# Side-chain swaps in an antibody Fv directed at a bacterial Sel1 repeat family protein

The target, a bacterial Sel1 repeat family protein: MMKYRYGLILTLFLTSAAVCAPWQKTDIPQLEIQAEQGDAEAQYALGMIYMGRERTPEEMEKAVEYFNAAREKRHPGAMYVLGNLYLEGVHLRRNYRYGRWLIQGSCRGGYRFACSEIKHLPEKQPDY

The starting Fv, numbered sequentially along each chain: VH: EVQLQESGTELVKPGASVKISCKASGYIFEFYSMHWVKQRPEQGLEWIGYINPSFGIIKYNEKFKVKATLTADQSSSTAYMQLNSLTSEDSAVYFCKRARVVTGSGDYWGQGTTLTVSS VL: DIELTQSPSSLSASLGGKVTITCKASQDIGGYVGWYQHKPGKGPRLLIHYTSNLQPGIPSRFRGSGSGRDYSFSISNLEGGDIATYYCLQRRSGYTFGGGTKLEIK

Folding the sequences together gives this model.
Amino acid sequence: MMKYRYGLILTLFLTSAAVCAPWQKTDIPQLEIQAEQGDAEAQYALGMIYMGRERTPEEMEKAVEYFNAAREKRHPGAMYVLGNLYLEGVHLRRNYRYGRWLIQGSCRGGYRFACSEIKHLPEKQPDY
Amino acid sequence: EVQLQESGTELVKPGASVKISCKASGYIFEFYSMHWVKQRPEQGLEWIGYINPSFGIIKYNEKFKVKATLTADQSSSTAYMQLNSLTSEDSAVYFCKRARVVTGSGDYWGQGTTLTVSS
Amino acid sequence: DIELTQSPSSLSASLGGKVTITCKASQDIGGYVGWYQHKPGKGPRLLIHYTSNLQPGIPSRFRGSGSGRDYSFSISNLEGGDIATYYCLQRRSGYTFGGGTKLEIK
């Protein structure tokens, strides 16, 4: 199973969400309106945009706020991103169990890449 | 099982252009950024730029913004770097490397492509 | 642009000893620092990211620390296989490598 998880088979999520969307030349004010209205894809997209800029505390804080909004709606991409931030303790205080739990939720939400990653993440990891 | 296979050694004339390839396998290409790094013996390592094919993000070191053009083809899992208006200063080893977009971990490097600009 | 000043440019140490390399940034880089090992004939290898996070398979005798503009990297219990050039890298804003440190073991 895991050896076949390499990508293009699950393009349904990427093609329906990201590939057709003009995230690269994005009207950020338009996305902000959609995100304020609760659109989880817009919230996820804004998180990715801010995370892709500079890694200032302000931009990372904005990115995490948007990812959390999308996560509350169970957006699998947002859960995947937040999960990795917590697993590795980048910007956020490291929390292996919560990070792994988020990646597992991303898998259950249909993000098949997260499913293959979870199989290589033991349930417990020593912190010290 | 992760592999980044770069194109072979290039010998080119000044003023020409070259396109170096980096074919990825053993992972899902679009979830990692692909970076390019220049190495010369006395200059160490210099970051050229990266491309993230999933989000259409390309970022360059300002020093290389005119010299280099980064592209990627998701269907073939291949990243490309074109270098223009070559001079002897462009003679170097060029590495591609991947990194996880989210955290910058998950590092893997190609073997390098040696470019020699003769004259 | 963020500059990294890496010190020293070269080091010589004994087997079993300890070395420390420093990396000073021109501005606060928020812990977005990595440390690379580069041996001739091989691609560079990431040892540590985000100040102190060891990569999988990297032994704990490699350590990183620091904050703000000032970062350190150490290798304890030096082995012959540690002969390499080491680089710091910032990823706070763009990417910048330090000048490198050549390590010799005698």

All structures and binding outcomes here are in silico predictions from a model, not measurements.

## Round 1: CDR-L3

VL Arg92Asn was computed to be unfavorable. The arginine had rested against target Arg55 and Thr56 and made a main-chain hydrogen bond with Arg55. Asparagine kept the bond but lost the packing, which suggested that this spot valued nonpolar contact that a short amide could not supply. Target Arg55 also changed partners, leaving VL Arg91 and bonding to the backbone of VH Val101 and Val102. The starting design remained the parent sequence.

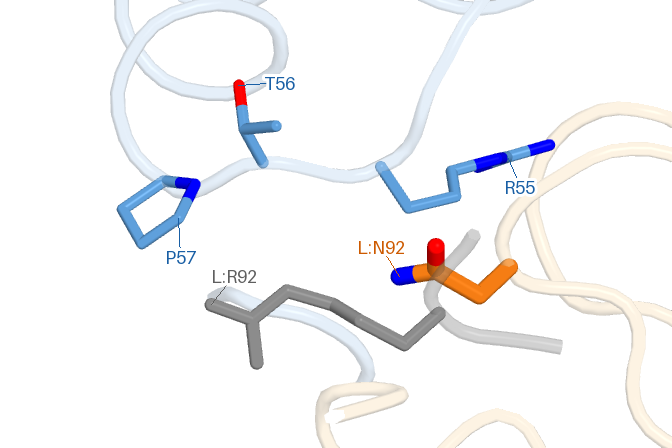
VL Arg92Asn, with the old side chain in gray, the new one in orange, and target Arg55, Thr56 and Pro57 in blue. Throughout, dashed lines are the polar contacts of just the one model drawn; the description keeps to bonds found in a majority of the models.

## Round 2: CDR-H1 and CDR-H2

With VH Ile28Lys + Ser54Gly + Gly56His, the modelled interface deteriorated. Ile28 had lain against target Phe113, whereas lysine found no lasting partner. Position 54 stayed unengaged, and His56 reached target Leu10 where glycine had only grazed Gln24. The Fv moved, breaking the hydrogen bond from VH Arg100 to target Tyr80 and the contact of VL Arg92 with target Thr56. Uncovering the phenylalanine was a plausible cost, though the swaps could not be judged separately.

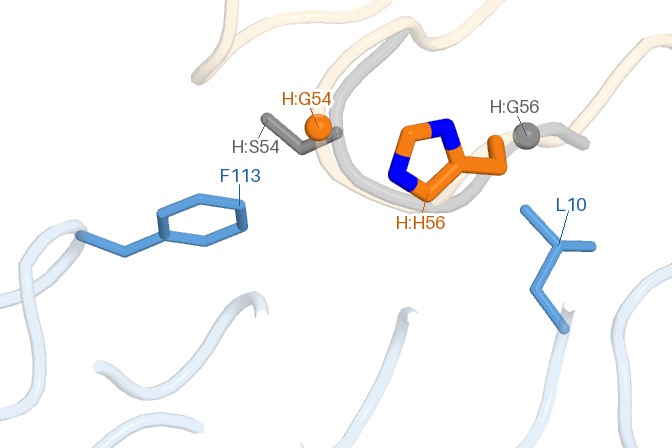
VH Gly56His and Ser54Gly with target Leu10 and Phe113, the old binder superposed on the new pose.

## Round 3: CDR-H2 and CDR-H3

VH Tyr50Phe + Lys59Tyr + Ser105Arg was computed to be strongly unfavorable, and the Fv could no longer be placed reliably. In the parent sequence, Tyr50 had just brushed target Gly52, Lys59 had formed a salt bridge with target Glu54, and Ser105 had hydrogen-bonded to target Glu88. Tyrosine could not reproduce the charge pairing, and arginine may have been too long for the serine's place, however attractive it looked beside a glutamate.

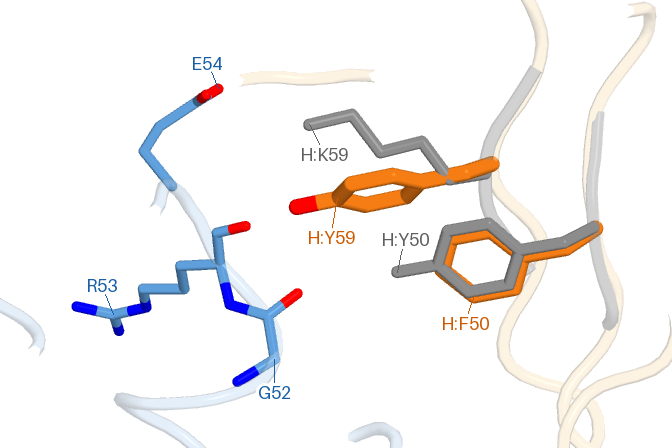
VH Tyr50Phe and Lys59Tyr overlaid on the earlier pose, with target Gly52, Arg53 and Glu54.

## Round 4: CDR-H3 and CDR-L3

The modelled interface deteriorated sharply with VH Thr103Ser + VL Ser93Gln, leaving no trustworthy arrangement to inspect. Thr103 had hydrogen-bonded to target Glu88 while nestling among Asn84, Leu85, Glu88 and Val90. Serine retained the hydroxyl but lacked the methyl group that probably helped fill this site. VL Ser93 had bonded to target Glu54, and glutamine would have carried its polar end considerably farther out. Either change could have been responsible.

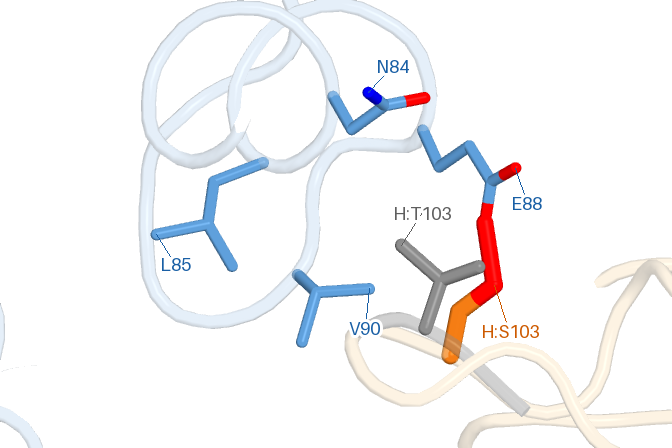
VH Thr103Ser with target Asn84, Leu85, Glu88 and Val90.

## Round 5: CDR-L2

On its own, VL Tyr50Ser was computed to be unfavorable. The tyrosine had covered target Gly89 and Val90 and hydrogen-bonded to the backbone of His91, while serine only skimmed Val90. The ring apparently supplied both surface and reach along this loop.

As the Fv resettled, VL Tyr32 met target Val90 and VH Tyr32 met target Phe113. However, VH Arg100 lost its salt bridge to target Glu88, and CDR-L3 loosened its hold on target Arg55.

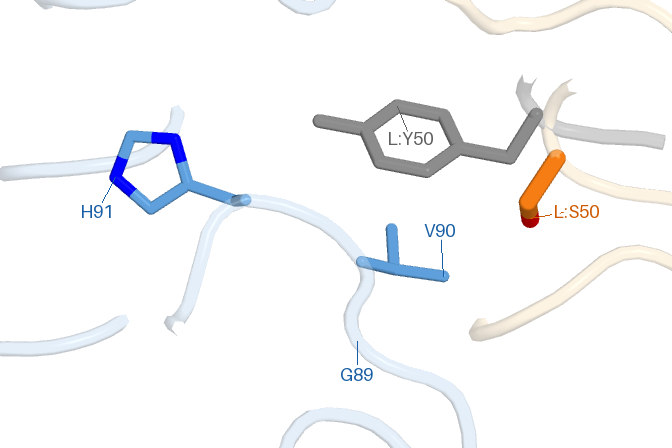
VL Tyr50Ser with target Gly89, Val90 and His91.

## Round 6: CDR-H2 and CDR-L3

Under VH Pro53Ile + VH Ser54Thr + VL Ser93Asn, the modelled interface deteriorated. Ile53 found target Leu14 where proline had had no regular partner, and Thr54 remained as idle as the serine. VL Asn93 preserved the hydrogen bond to target Glu54 and also leaned against it.

The Fv was displaced, bringing VH Ile58 onto target Val19 but costing VL Arg91 and Arg92 contacts with target Arg55 and Thr56. The gains near the target's N-terminus seemed poor compensation for those losses.

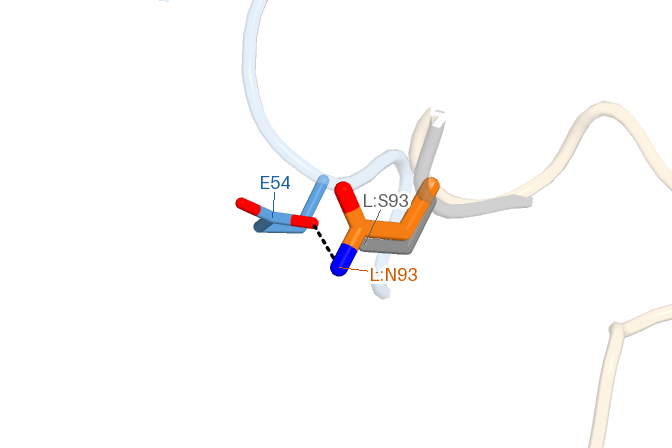
VL Ser93Asn with target Glu54, the old binder superposed on the new pose.

## Round 7: CDR-H1, CDR-H2 and CDR-L3

VH Phe31Leu + VH Ser54Glu + VL Arg92Ile was computed to be favorable and became the parent sequence. Phe31 had touched target Tyr111, but in the adjusted complex leucine lay against Tyr80 and Phe113. VH Glu54 had no persistent partner. VL Ile92 kept the main-chain bond to target Arg55 and the packing against Arg55 and Thr56, now without placing a positive charge beside that arginine.

VH Arg100 gained a hydrogen bond to target Asn84. Target Arg55 again moved from VL Arg91 to the backbone of VH Val101 and Val102, but since that had also happened in round 1, it could not explain the gain by itself.

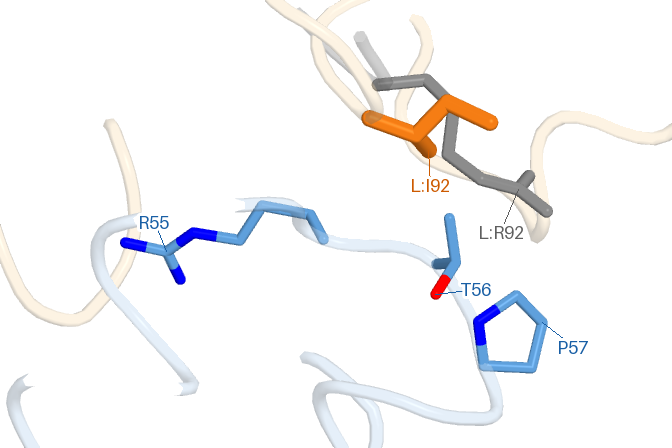
VL Arg92Ile with target Arg55, Thr56 and Pro57.

## Round 8: CDR-H3

For VH Arg100Gln + Val101Ile, the modelled interface deteriorated severely, and no dependable binding geometry emerged. Arg100 had hydrogen-bonded to target Tyr80 and Asn84 and paired with Glu117. Glutamine, shorter and neutral, was unlikely to sustain that network. Val101 had bonded to target Arg55 through its backbone, which isoleucine could in principle still do. The arginine was therefore the likelier loss, although it was not tested alone.

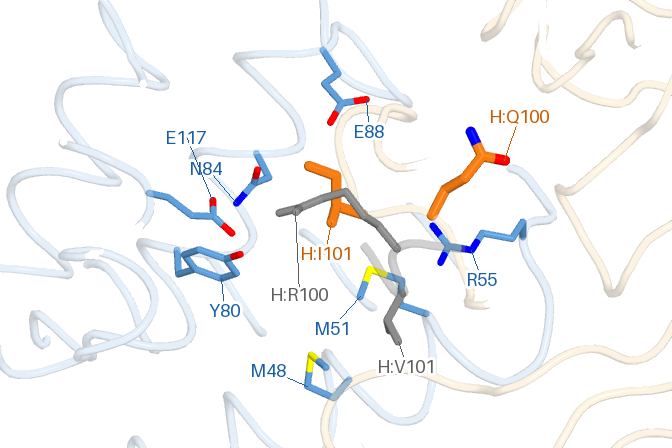
VH Val101Ile and Arg100Gln overlaid on the earlier pose, with target Met48, Met51, Arg55, Tyr80, Asn84, Glu88 and Glu117.

## Round 9: CDR-H3

The modelled interface improved with VH Val101Trp, which was carried forward. Tryptophan kept the valine's backbone bond to target Arg55 and spread its indole over Met48, Met51 and Gly52. Flexible methionines and a glycine make an accommodating bed for a broad ring, and the valine had probably left it underfilled.

VH Val102 gave up its contact with target Met51. Farther away, VH Glu30 met target Phe113, VH Leu31 reached target Glu117, and VH Glu54 hydrogen-bonded to target Tyr111.

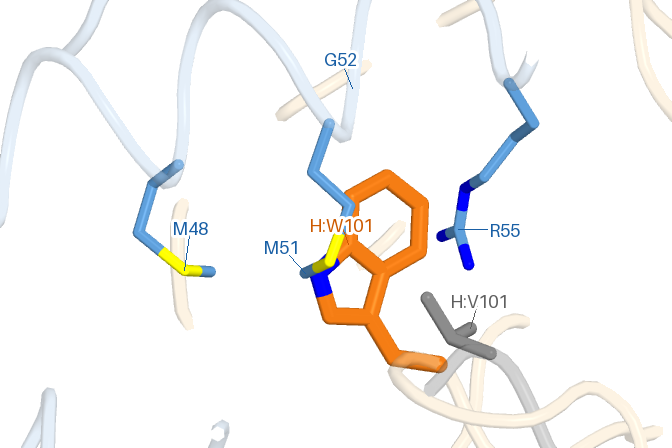
VH Val101Trp with target Met48, Met51, Gly52 and Arg55.

## Round 10: CDR-H1 and CDR-H3

VH Ile28Thr + Thr103Arg + Ser105Asn was computed to be highly unfavorable, with the position of the Fv left uncertain. Threonine offered less hydrocarbon than Ile28 had laid against target Phe113. The other swaps replaced the small hydroxyl side chains that had bonded to target Glu88, and arginine at 103 would have had to fit where threonine sat snugly against Asn84 and Val90. Together with rounds 3 and 4, this hinted that the Glu88 site required a precise fit.

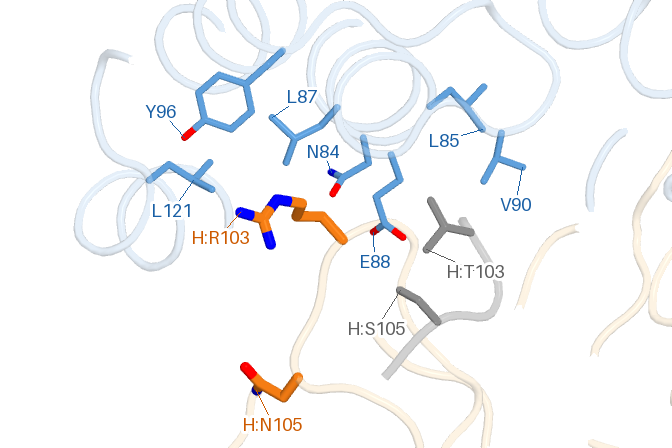
VH Thr103Arg and Ser105Asn overlaid on the earlier pose, with target residues including Asn84, Leu85, Glu88 and Val90.

## Round 11: CDR-L1

VL Gly30Met was computed to be unfavorable. Methionine made a fuller contact with target Pro57, which glycine had scarcely reached. Across the interface, though, VH Leu31 left target Glu117, VH Glu54 lost its bond to target Tyr111, and VH Arg100 lost a salt bridge with target Glu88. The contacts did not reveal why those distant losses followed.

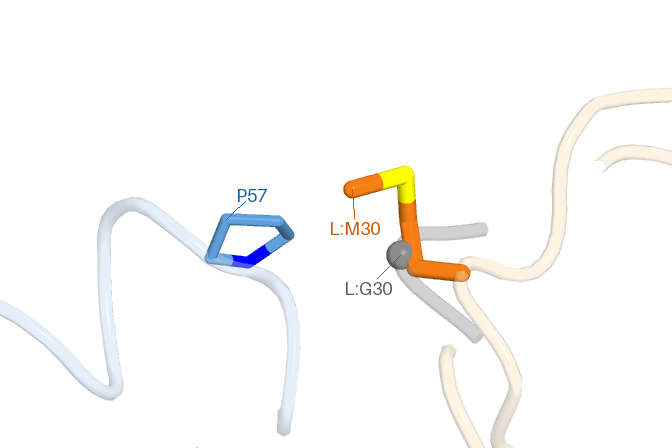
VL Gly30Met with target Pro57.

## Round 12: CDR-L3

When VL Ile92Arg restored the starting residue, the modelled interface deteriorated. Arginine still lay against target Arg55, but lacked isoleucine's main-chain bond to it and the contact with Thr56. VH Val102 regained target Met51, while the contacts that VH Glu30, Leu31 and Glu54 had acquired in round 9 disappeared.

This reversal isolated one swap from round 7 and supported isoleucine over arginine, plausibly because it offered nonpolar surface without charge repulsion.

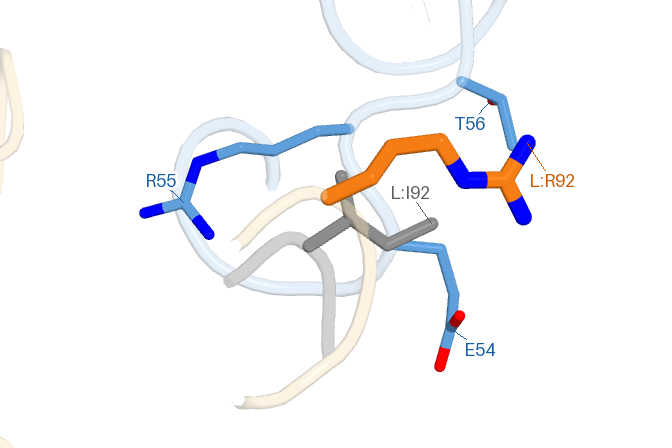
VL Ile92Arg with target Glu54, Arg55 and Thr56.

## Round 13: CDR-H1 and CDR-L3

VH Leu31Ile + VL Ile92Pro was computed to be favorable, and the pair entered the parent sequence. Ile31 kept only target Phe113, relinquishing Tyr80 and Glu117. Pro92 stayed against target Arg55 but dropped the main-chain bond and the Thr56 contact.

The Fv repositioned so that VH Glu54 lay against target Phe113 and VL Tyr32 against target Met60. VL Ser93 now held target Glu54 backbone to backbone, and VH Arg100 lost its salt bridge to target Glu88. Proline may have stiffened CDR-L3 in a useful shape, but the contacts gave no clear explanation, and neither swap could be credited alone.

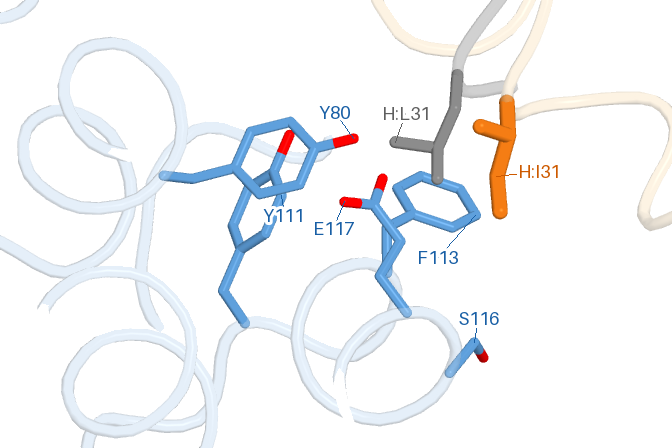
VH Leu31Ile with target Tyr80, Tyr111, Phe113, Ser116 and Glu117.

## Round 14: CDR-H3, CDR-L2 and CDR-L3

A steep deterioration of the modelled interface followed VH Arg100Gln + VL Asn53Val + VL Pro92Arg, and no credible complex was obtained. Arg100 had again been holding target Tyr80, Asn84 and Glu117. Valine could not replace the hydrogen bond from Asn53 to the backbone of target Glu88, and Arg92 returned a positive charge to proline's place beside target Arg55. Arg100Gln was shared with round 8, which strengthened the suspicion against it without proving it.

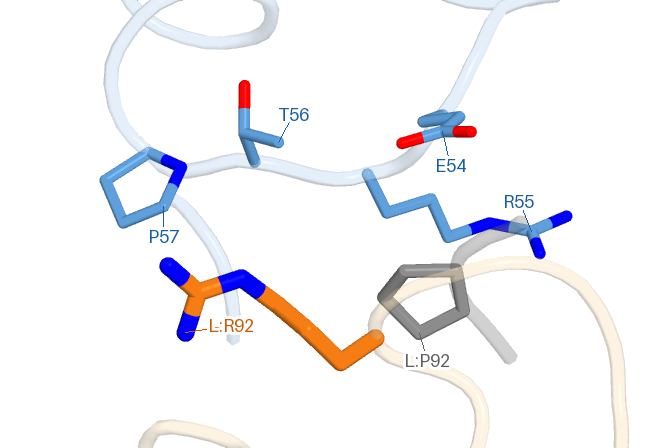
VL Pro92Arg with target Glu54, Arg55, Thr56 and Pro57.

## Round 15: CDR-H3

The single swap VH Ser105Ile was computed to be unfavorable. It exchanged serine's hydrogen bond to target Glu88 for a hydrophobic contact with Val90. The Fv slid, and VH Thr103 and VL His49 also lost their bonds to Glu88, while VL Tyr50 left target Gly89. New packing by VH Arg100 on target Asn84, and by VL Tyr32 on target Pro57 and Val90, did not compensate. The carboxylate seemed to need its surrounding hydrogen-bond donors intact.

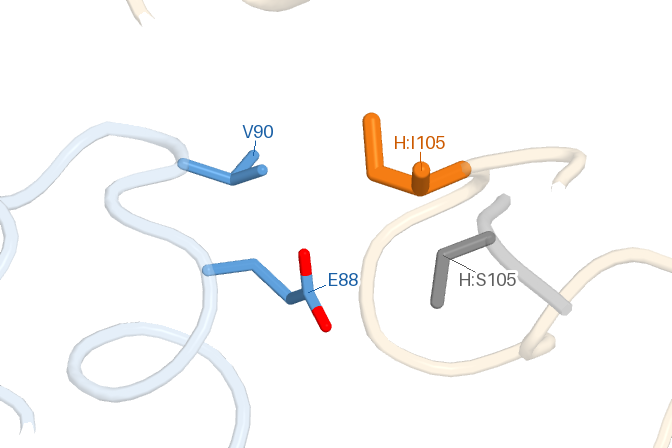
VH Ser105Ile with target Glu88 and Val90.

## Round 16: CDR-H2

With VH Glu54Ile + Ile57Tyr + Lys59Ser, the modelled interface deteriorated. Ile54 retained target Phe113 but could not make the glutamate's hydrogen bonds to Tyr80 and Tyr111. Tyr57 touched target Ala21, where isoleucine had touched Trp23. Ser59 lost both the lysine's salt bridge to target Glu54 and its bond to the Arg53 backbone.

In the altered orientation, VH Arg100 recovered target Glu88 but lost Tyr80, VH Trp101 left target Gly52, and VL His49 released target Glu88. Stripping the polar anchors from CDR-H2 was the most plausible cause.

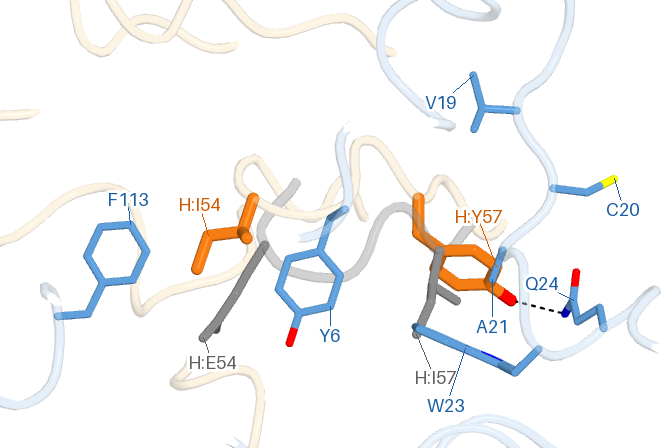
VH Glu54Ile and Ile57Tyr with target residues including Ala21, Trp23 and Phe113.

## Round 17: CDR-L1

VL Tyr32Leu was computed to be roughly neutral, and the parent sequence was retained. Tyrosine had rested on target Met60, whereas leucine, after some movement of the Fv, only brushed target Arg55 and Val90. The Met60 contact apparently contributed little.

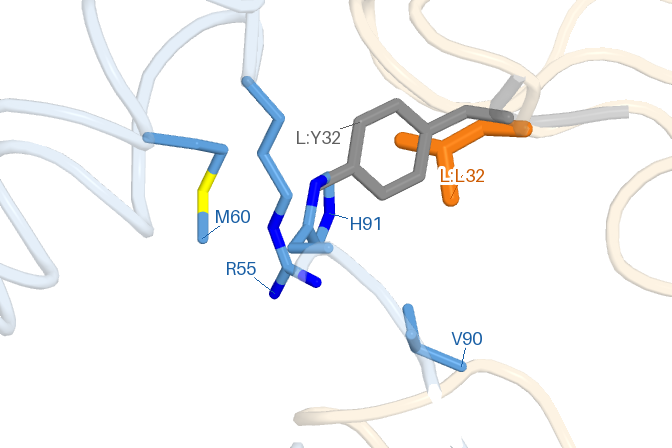
VL Tyr32Leu with target Arg55, Met60, Val90 and His91.

## The final design

The best design was that of round 13, which differed from the start by VH Phe31Ile + VH Ser54Glu + VH Val101Trp + VL Arg92Pro. Its modelled interface was greatly improved and was predicted with confidence.

Its sequence: VH: EVQLQESGTELVKPGASVKISCKASGYIFEIYSMHWVKQRPEQGLEWIGYINPEFGIIKYNEKFKVKATLTADQSSSTAYMQLNSLTSEDSAVYFCKRARWVTGSGDYWGQGTTLTVSS VL: DIELTQSPSSLSASLGGKVTITCKASQDIGGYVGWYQHKPGKGPRLLIHYTSNLQPGIPSRFRGSGSGRDYSFSISNLEGGDIATYYCLQRPSGYTFGGGTKLEIK

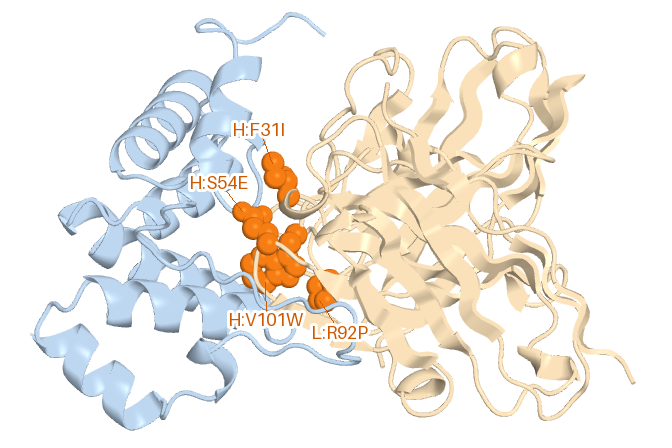
The whole final complex, with the target in pale blue, the binder in pale orange and the side chains that differ from the start as orange spheres.

## What the target wanted from a binder

The predictions favored an interface centered on CDR-H3, with a broad aromatic at VH 101 covering target Met48, Met51 and Gly52, and VH Val102 against target Val81 and Leu85. They favored small hydroxyl side chains at VH 103 and 105 for target Glu88, supported by VL His49 and Asn53, and a long cation at VH 100 for target Tyr80, Asn84 and Glu117. The case for positions 100 and 103 rested on combined swaps.

Around this core, they favored tyrosine at VL 50 along the target's Gly89 to His91 loop, and a compact nonpolar residue at VL 92 beside target Arg55. With less direct evidence, they favored aliphatic residues at VH 28 and 31 against target Phe113, glutamate at VH 54 for target Tyr80 and Tyr111, and lysine at VH 59 for target Glu54. VL 32 accepted either tyrosine or leucine.

The changes to avoid, by these predictions, were removing the charge at VH 100, crowding target Glu88 or depriving it of donors, placing arginine or asparagine at VL 92, and gaining peripheral contacts, as methionine did at VL 30, at the expense of the central polar network.